# Tuning an antibody Fv against the copper chaperone CopZ

Target, copper chaperone CopZ: MAEATLQVEGMTCNHCKMSVEKALRGLEGITAVAVDLAAKTAHVTYDPAKVNLEAMKKAVAEAGYEVK

Starting Fv, numbered sequentially along each chain: VH: QVQLPESGPRLVKPSETLSLTCSVSGEMDEDDPQNFTWIRQHPGKGLEWIGNIYFHGGTFYSPSLKTRLTISIDTSKNQFYLRLNSATAADTAVYYCARRVVLFYGDGNTIRIKEVWGQGTTVTVSS VL: DIVMTQSPLSLPVTPGEPASISCRSSQSELSSNSLILLDWYLQKPGQSPQLLIYLNSDRESGVPDRFSGSGSGTYFTLKISRVEAEDVGVYYCMQYYRRRRTFGQGTKVEIK

The two are predicted to dock like this:
């Protein structure tokens, strides 16, 4: 299992946090997502054989946020 | 086929509010990331983005319309709305709504996008 | 705001020949994290716009593989490998970086 911390711009409220969490959890291979709204980060535990950072970035972008 | 009919008054008097409803056929699945867009097209011109509303997120407006513009959603009715206050002749256009849904597939490296547009409705602002 | 400039604005084509449409952004932020938030649309005569290409290079379901998108930085291209009569209409690029959407001014493709 691998871990990554994504810097996610545009999160301002709990609905933003929930939207980012749902988008990331929708990807196969994601095992845990923890969003820190104050730090504007998403910490992700994932199987690198099943999912990559590019897919995570696409999912977050289509939810209306941006990974830096 | 999924349909997104736009409805509302087709003739609006200057200074009044332009109000449109976009109805989404079928059930809105809360688990799929999705957003809803209003776009307009002036006679003989290109496409102009009006604004978006995300299913669980915020609303985003074109800077040129922001002070007059409200976009909202009622998920229990499968409808989303456009209100544009203080209409002028410059607001005469075809108005489109669109729904964009992120669909996930099992290989984890792929996402797919589905986007459906309504047929458009002409709104004329005239006395 | 990001301005999207399309070229050419009018593109007369002969069926069976290739066609290319470019779209240039006023800012490079579209590519800043290797993720390119750029779509291509076609509006056929008398119809609503339809999505062709999303995320720069991914075709929507049912779009023929003669359509391809590419590009990076500030310059993006839609190519039609062999134009068919049904491909006439106005093509738009659209960027959605930072959740603001900007369309190009459109490229009218018509049979000459």
């Amino acid at each position: 299992m691998a871990e990554a911390t994504l810097q996610v711009e545009g999160m301002t409220c709990n609905h933003c946090k929930m939207s980012v969490e749902k988008a990331l959890r929708g990807l196969e291979g994601i095992t845990a997502v923890a969003v820190d709204l104050a730090a504007k980060t998403a910490h992700v535990t994932y199987d690198p054989a099943k999912v990559n950072l590019e897919a995570m970035k696409k999912a977050v972008a289509e939810a209306g946020y941006e990974v830096k | 086929q999924v349909q997104l009919p736009e409805s509302g008054p087709r003739l609006v008097k200057p200074s009044e509010t332009l109000s449109l409803t976009c109805s989404v056929s079928g059930e809105m699945d809360e688990d799929d990331p999705q957003n809803f867009t209003w776009i307009r097209q002036h006679p003989g011109k290109g496409l102009e983005w009006i604004g978006n509303i995300y299913f669980h997120g915020g609303t985003f407006y074109s800077p040129s319309l922001k002070t007059r513009l409200t976009i909202s959603i009622d998920t229990s009715k499968n409808q989303f709305y456009l209100r544009l206050n203080s209409a002028t002749a410059a607001d005469t256009a075809v108005y489109y709504c669109a729904r964009r849904v992120v669909l996930f597939y099992g290989d984890g490296n792929t996402i797919r996008i589905k986007e459906v547009w309504g047929q458009g409705t002409t709104v004329t602002v005239s006395s | 705001d990001i301005v999207m400039t399309q070229s050419p604005l009018s593109l007369p084509v002969t069926p069976g020949e290739p066609a290319s449409i470019s779209c240039r952004s006023s800012q490079s932020e579209l590519s800043s994290n290797s993720l390119i938030l750029l779509d291509w649309y076609l509006q056929k005569p008398g119809q609503s716009p339809q999505l062709l290409i999303y995320l720069n290079s991914d075709r929507e379901s049912g779009v023929p593989d003669r359509f391809s998108g590419s590009g990076s930085g500030t310059y993006f291209t839609l190519k039609i490998s062999r134009v068919e009569a049904e491909d006439v209409g106005v093509y738009y690029c659209m960027q959605y970086y930072r959740r603001r959407r900007t369309f190009g001014q459109g490229t009218k493709v018509e049979i000459k």

All structures and binding effects described here come from computational prediction, not laboratory measurement.

## 1. VL Tyr97Arg

For the VL Tyr97Arg candidate, we'd expect stronger binding than the starting design's. In CDR-L3, tyrosine lies against target Glu66 and hydrogen-bonds to it. Arginine keeps the packing and forms a salt bridge, while the VL Arg98 backbone gains a hydrogen bond to the same glutamate. Charge pairing plausibly explains the gain, and this candidate becomes the current lead.

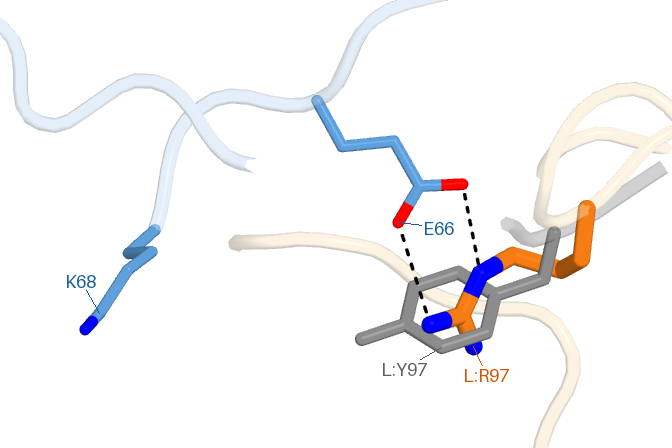
VL Tyr97Arg beside target Glu66 and Lys68, with the old side chain gray, the new one orange and target residues blue. Throughout, dashed lines are the polar contacts of just the one model drawn; only those that persist from model to model count as bonds in the text.

## 2. VH Asn109Ser + VL Asn33Gly

The VH Asn109Ser + VL Asn33Gly candidate shows poorer predicted binding. In the lead, VH Asn109 in CDR-H3 hydrogen-bonds to target Asn52, and VL Asn33 in CDR-L1 to target Lys57 and the Lys68 backbone. Smaller residues may forfeit these bonds, but the new pose is too uncertain to tell. Neither substitution is kept.

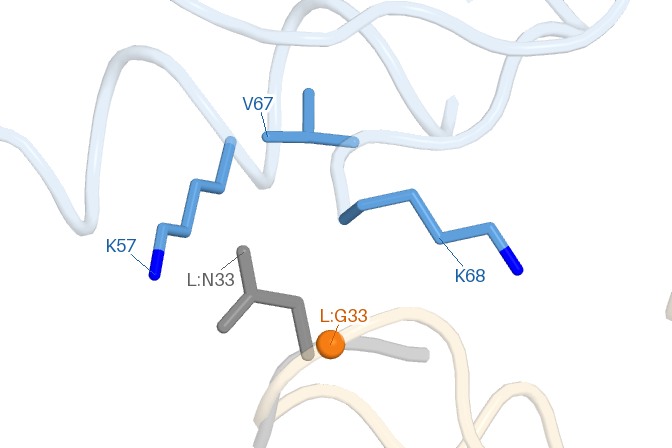
VL Asn33Gly near target Lys57, Val67 and Lys68.

## 3. VH Phe104Val + VL Tyr96Trp

Under VH Phe104Val + VL Tyr96Trp, modelled binding is far worse, so the lead stands. VH Phe104 covers target Gly26, Leu27 and Ala59, while VL Tyr96 hydrogen-bonds to target Glu62. Valine may be too short for that nonpolar patch, and tryptophan lacks tyrosine's hydroxyl. No reliable pose emerges, and either substitution could be responsible.

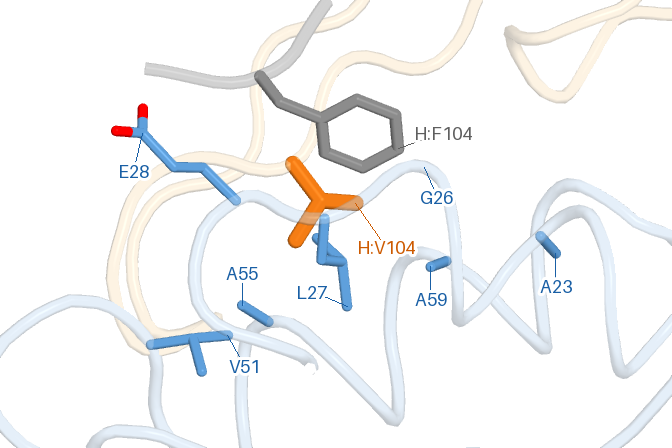
VH Phe104Val overlaid on the lead's pose, near target Ala23, Gly26, Leu27 and Ala59.

## 4. VH Arg100Tyr + VH Ile111Leu

For VH Arg100Tyr + VH Ile111Leu, we'd expect much weaker binding than the current lead's. In CDR-H3, Arg100 forms a salt bridge with target Glu62, and Ile111 rests against target Lys58. Losing the positive charge is a likely cause, though the substitutions come together and the candidate cannot be placed with confidence. Both are dropped.

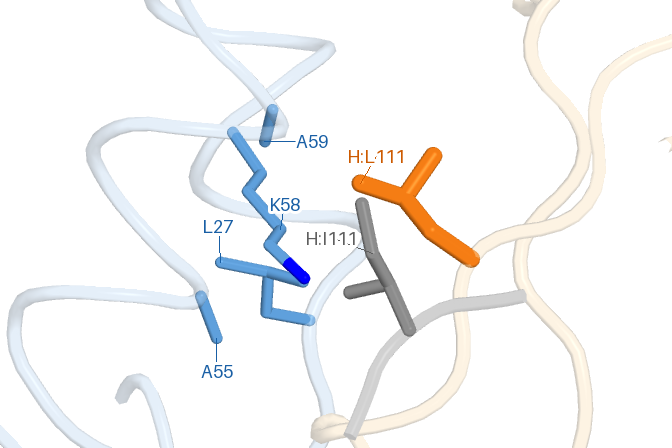
VH Ile111Leu among target Leu27, Ala55, Lys58 and Ala59.

## 5. VH Gly58His

The VH Gly58His candidate shows essentially unchanged predicted binding. The backbone of this CDR-H2 glycine hydrogen-bonds to target His15, whereas histidine only grazes target Thr12, Cys16 and Tyr65. VH His56 loses its contacts with target Ser19 and Lys22, while VL Tyr96 gains packing against target Glu62. These shifts may cancel out, and the lead stays.

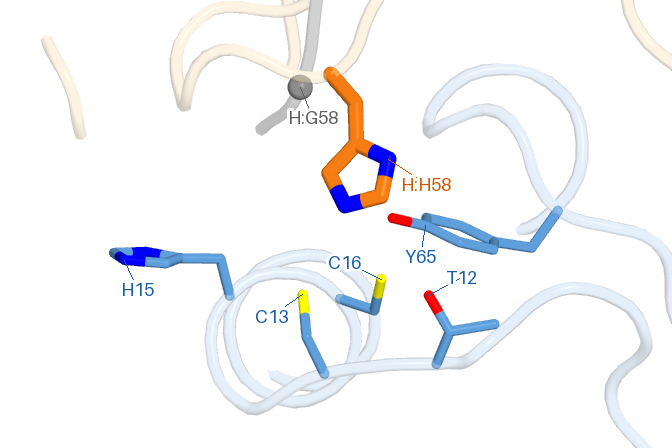
VH Gly58His near target Thr12, His15, Cys16 and Tyr65.

## 6. VH His56Asp + VL Arg97Leu

Under VH His56Asp + VL Arg97Leu, predicted binding is worse. VH His56 in CDR-H2 touches target Lys22 and makes a backbone hydrogen bond to target Ser19. Leucine at VL 97 cannot keep the salt bridge to target Glu66, which may explain the decline, but the pose is unresolved and the aspartate could also contribute. The pair is set aside.

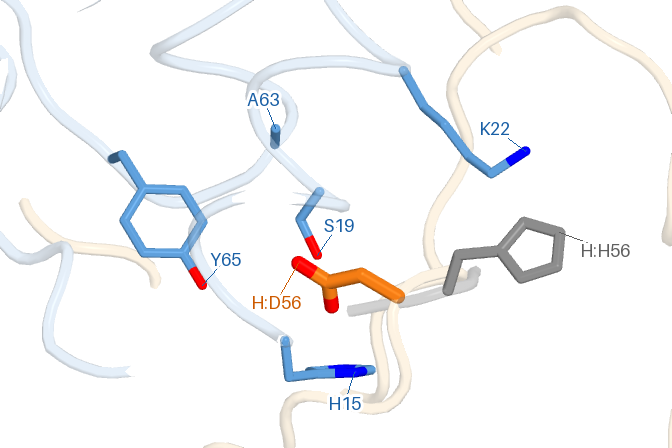
VH His56Asp overlaid on the lead's pose, near target His15, Ser19 and Lys22.

## 7. VL Leu37Ala

For VL Leu37Ala, we'd expect weaker binding than the current lead's. This CDR-L1 leucine only brushes target Ala61 and Glu66, and the alanine candidate has no dependable pose, so contacts do not explain the loss. Leucine, which may support the neighboring loops, is retained.

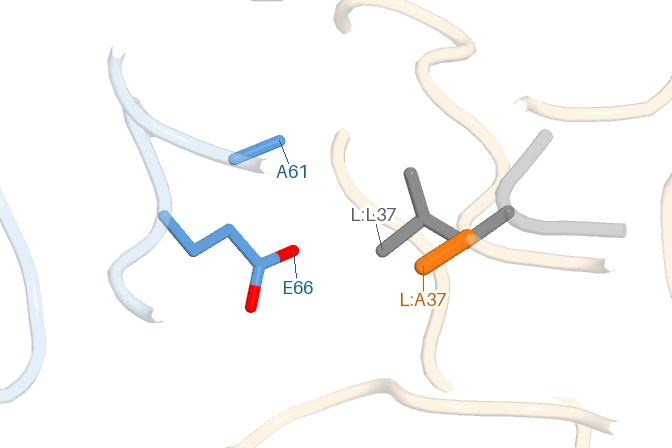
VL Leu37Ala near target Ala61 and Glu66.

## 8. VH Gly58Arg + VH Gly108Ser

The VH Gly58Arg + VH Gly108Ser candidate shows better predicted binding and becomes the current lead. Position 58 trades its backbone bond to target His15 for hydrogen bonds to target Tyr65 and the Gly10 and Gly64 backbones, plus packing against Tyr65. VH His56 again loses its contacts with target Ser19 and Lys22. VH Ser108 in CDR-H3, like the glycine before it, hardly reaches target Lys50. Arginine's length and hydrogen-bond donors may achieve what histidine's do not, although neither substitution is tested alone.

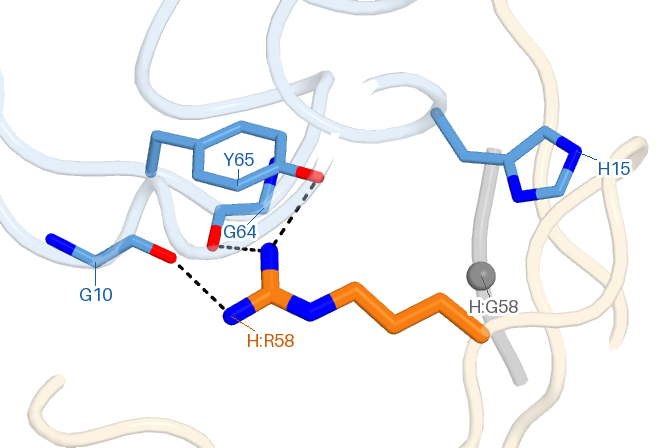
VH Gly58Arg with target Gly10, His15, Gly64 and Tyr65.

## 9. VL Arg99Gln

Under VL Arg99Gln, computed binding is better. In the current lead, this CDR-L3 arginine merely skims target Gly10, whereas glutamine settles against target Gly64. A shorter, neutral side chain may fit this loop more comfortably, even though VL Ser32 loses its contacts with target Glu66. The substitution is carried forward.

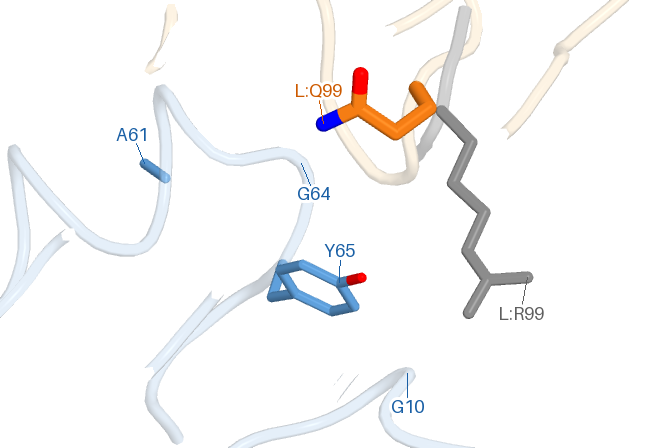
VL Arg99Gln near target Gly10, Ala61, Gly64 and Tyr65.

## 10. VL Leu35Glu

For VL Leu35Glu, we'd expect weaker binding than the current lead's. This CDR-L1 leucine lies against target Lys57 and Lys58, while glutamate finds no lasting contact despite its opposite charge. Lysine has a long hydrocarbon stem, and nonpolar packing against it seems to matter more here than charge. Leucine stays.

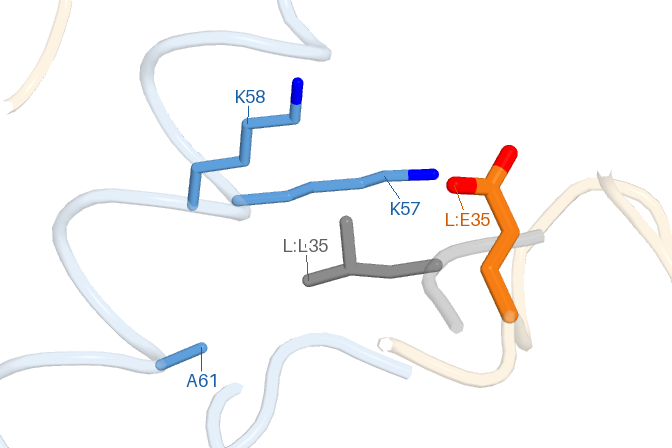
VL Leu35Glu beside target Lys57, Lys58 and Ala61.

## 11. VH Asn109Ser

The VH Asn109Ser candidate shows about the same predicted binding and is not adopted. Asparagine rests against target Asn52, while serine makes only glancing contact with target Lys50 and Ala55. That packing appears dispensable, which points to VL Asn33Gly as the likelier liability in candidate 2, although the lead has since changed.

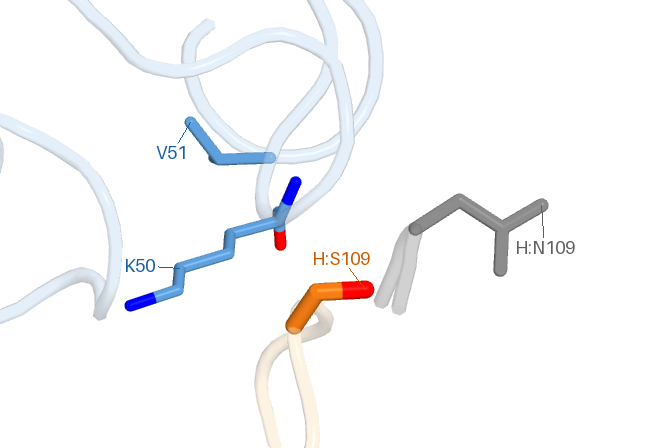
VH Asn109Ser near target Lys50 and Val51, with the lead overlaid on the new pose.

## 12. VH Tyr54Phe

Under VH Tyr54Phe, modelled binding is essentially unaffected. Either ring at this CDR-H2 position sits against target Ala63 and Gly64, suggesting that the aromatic surface does the work and the hydroxyl adds little. The lead keeps tyrosine.

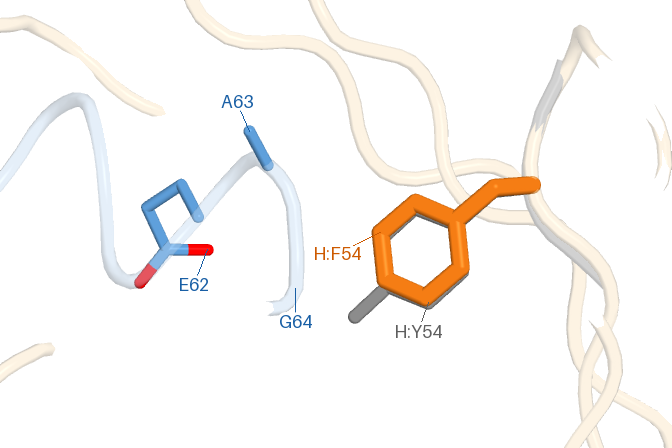
VH Tyr54Phe beside target Glu62, Ala63 and Gly64.

## 13. VH Arg100Gly

For VH Arg100Gly, we'd expect far weaker binding than the current lead's. Glycine cannot form the salt bridge to target Glu62, and no convincing pose remains. Together with candidate 4, where bulky tyrosine takes this position, the result suggests that the positive charge matters. Arginine is retained.

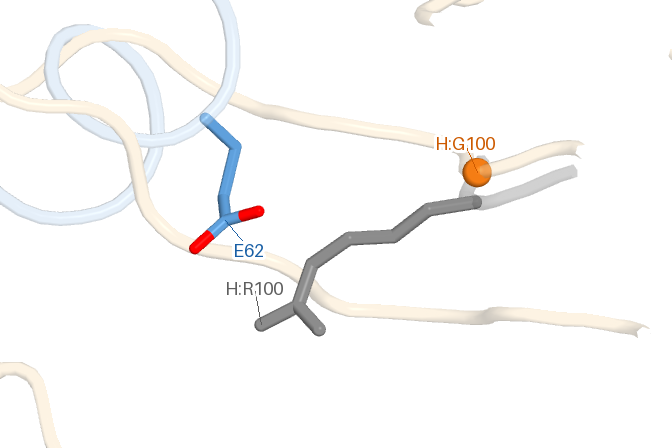
VH Arg100Gly overlaid on the lead's pose, beside target Glu62.

## 14. VH Asn35Pro

The VH Asn35Pro candidate shows poorer predicted binding and is dropped. This CDR-H1 asparagine scarcely meets target Glu62, and proline makes no stable contact. Elsewhere, VH Tyr54 loses its packing against target Ala63 and Gly64, and VH Arg58 its bond to the Gly64 backbone. Proline's rigidity may be disturbing the neighboring CDR-H2.

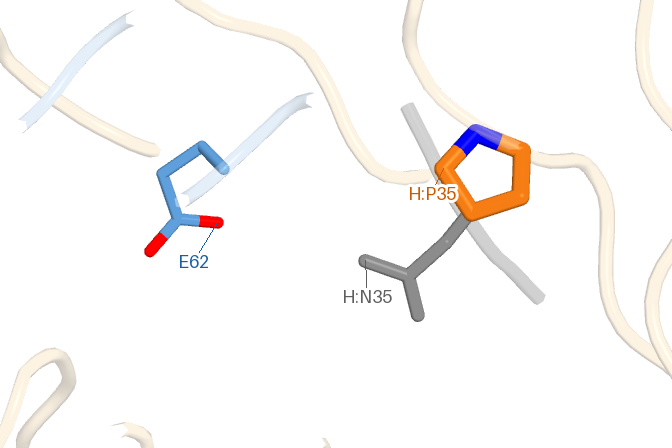
VH Asn35Pro near target Glu62.

## 15. VL Asp58Pro

Under VL Asp58Pro, predicted binding is worse. This CDR-L2 aspartate forms a salt bridge with target Lys58, whereas proline has no persistent contact, and VL Asn33 also loses its packing against target Lys57. The missing charge pair probably contributes, perhaps along with backbone strain. The lead is unchanged.

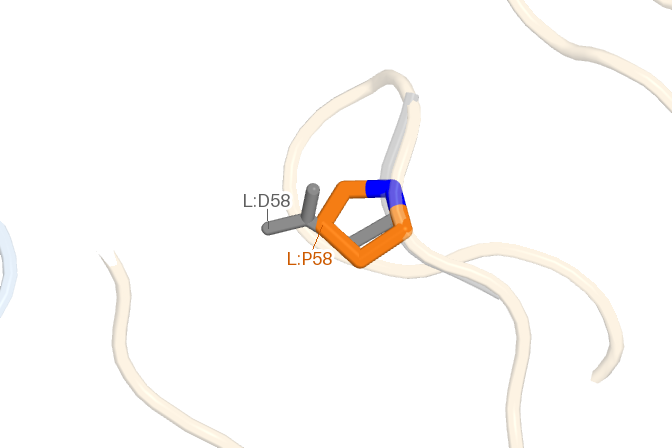
VL Asp58Pro, with the lead overlaid on the new pose and no target residue near enough to draw.

## 16. VH Gly106Leu

For VH Gly106Leu, we'd expect much weaker binding than the current lead's. This CDR-H3 glycine makes a backbone hydrogen bond to target Glu28, while leucine only leans against it. Other contacts shift too, with VL Asn33 trading its bond to the target Val67 backbone for one to Lys57. Glycine may permit a loop shape that leucine cannot, and it stays.

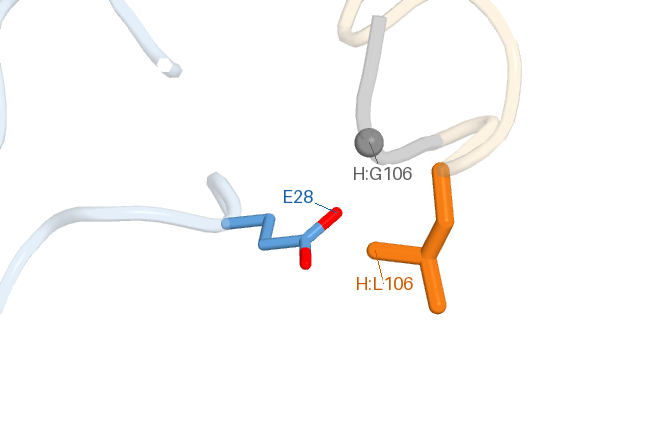
VH Gly106Leu beside target Glu28.

## What CopZ wants from a binder

The best design is candidate 9, carrying VH Gly58Arg + VH Gly108Ser + VL Tyr97Arg + VL Arg99Gln. It is predicted to bind far better than the starting Fv, with moderate confidence in the modelled interface.

Final Fv: VH: QVQLPESGPRLVKPSETLSLTCSVSGEMDEDDPQNFTWIRQHPGKGLEWIGNIYFHGRTFYSPSLKTRLTISIDTSKNQFYLRLNSATAADTAVYYCARRVVLFYGDSNTIRIKEVWGQGTTVTVSS VL: DIVMTQSPLSLPVTPGEPASISCRSSQSELSSNSLILLDWYLQKPGQSPQLLIYLNSDRESGVPDRFSGSGSGTYFTLKISRVEAEDVGVYYCMQYRRQRRTFGQGTKVEIK

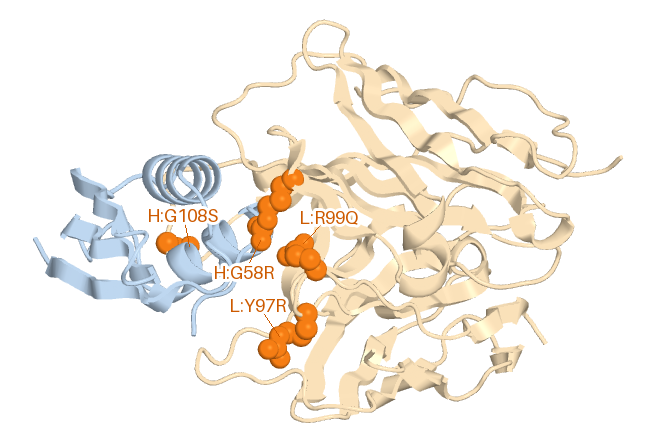
The final complex, with CopZ pale blue, the Fv pale orange and the substituted side chains as orange spheres.

The predictions favor well-placed charge pairs: VH Arg100 with target Glu62 above all, then VL Arg97 with target Glu66 and VL Asp58 with target Lys58. Around target Gly64, they favor an aromatic ring at VH 54, neutral glutamine at VL 99 and probably a long hydrogen-bond donor at VH 58. Nonpolar packing appears to suit VL Leu35 against target Lys57 and Lys58 and, less certainly, VH Phe104 against target Leu27.

The predictions disfavor removing those salt bridges, placing glutamate at VL 35, trimming VL Leu37 or probably VL Asn33, introducing proline at VH 35 or VL 58, and adding bulk at VH Gly106.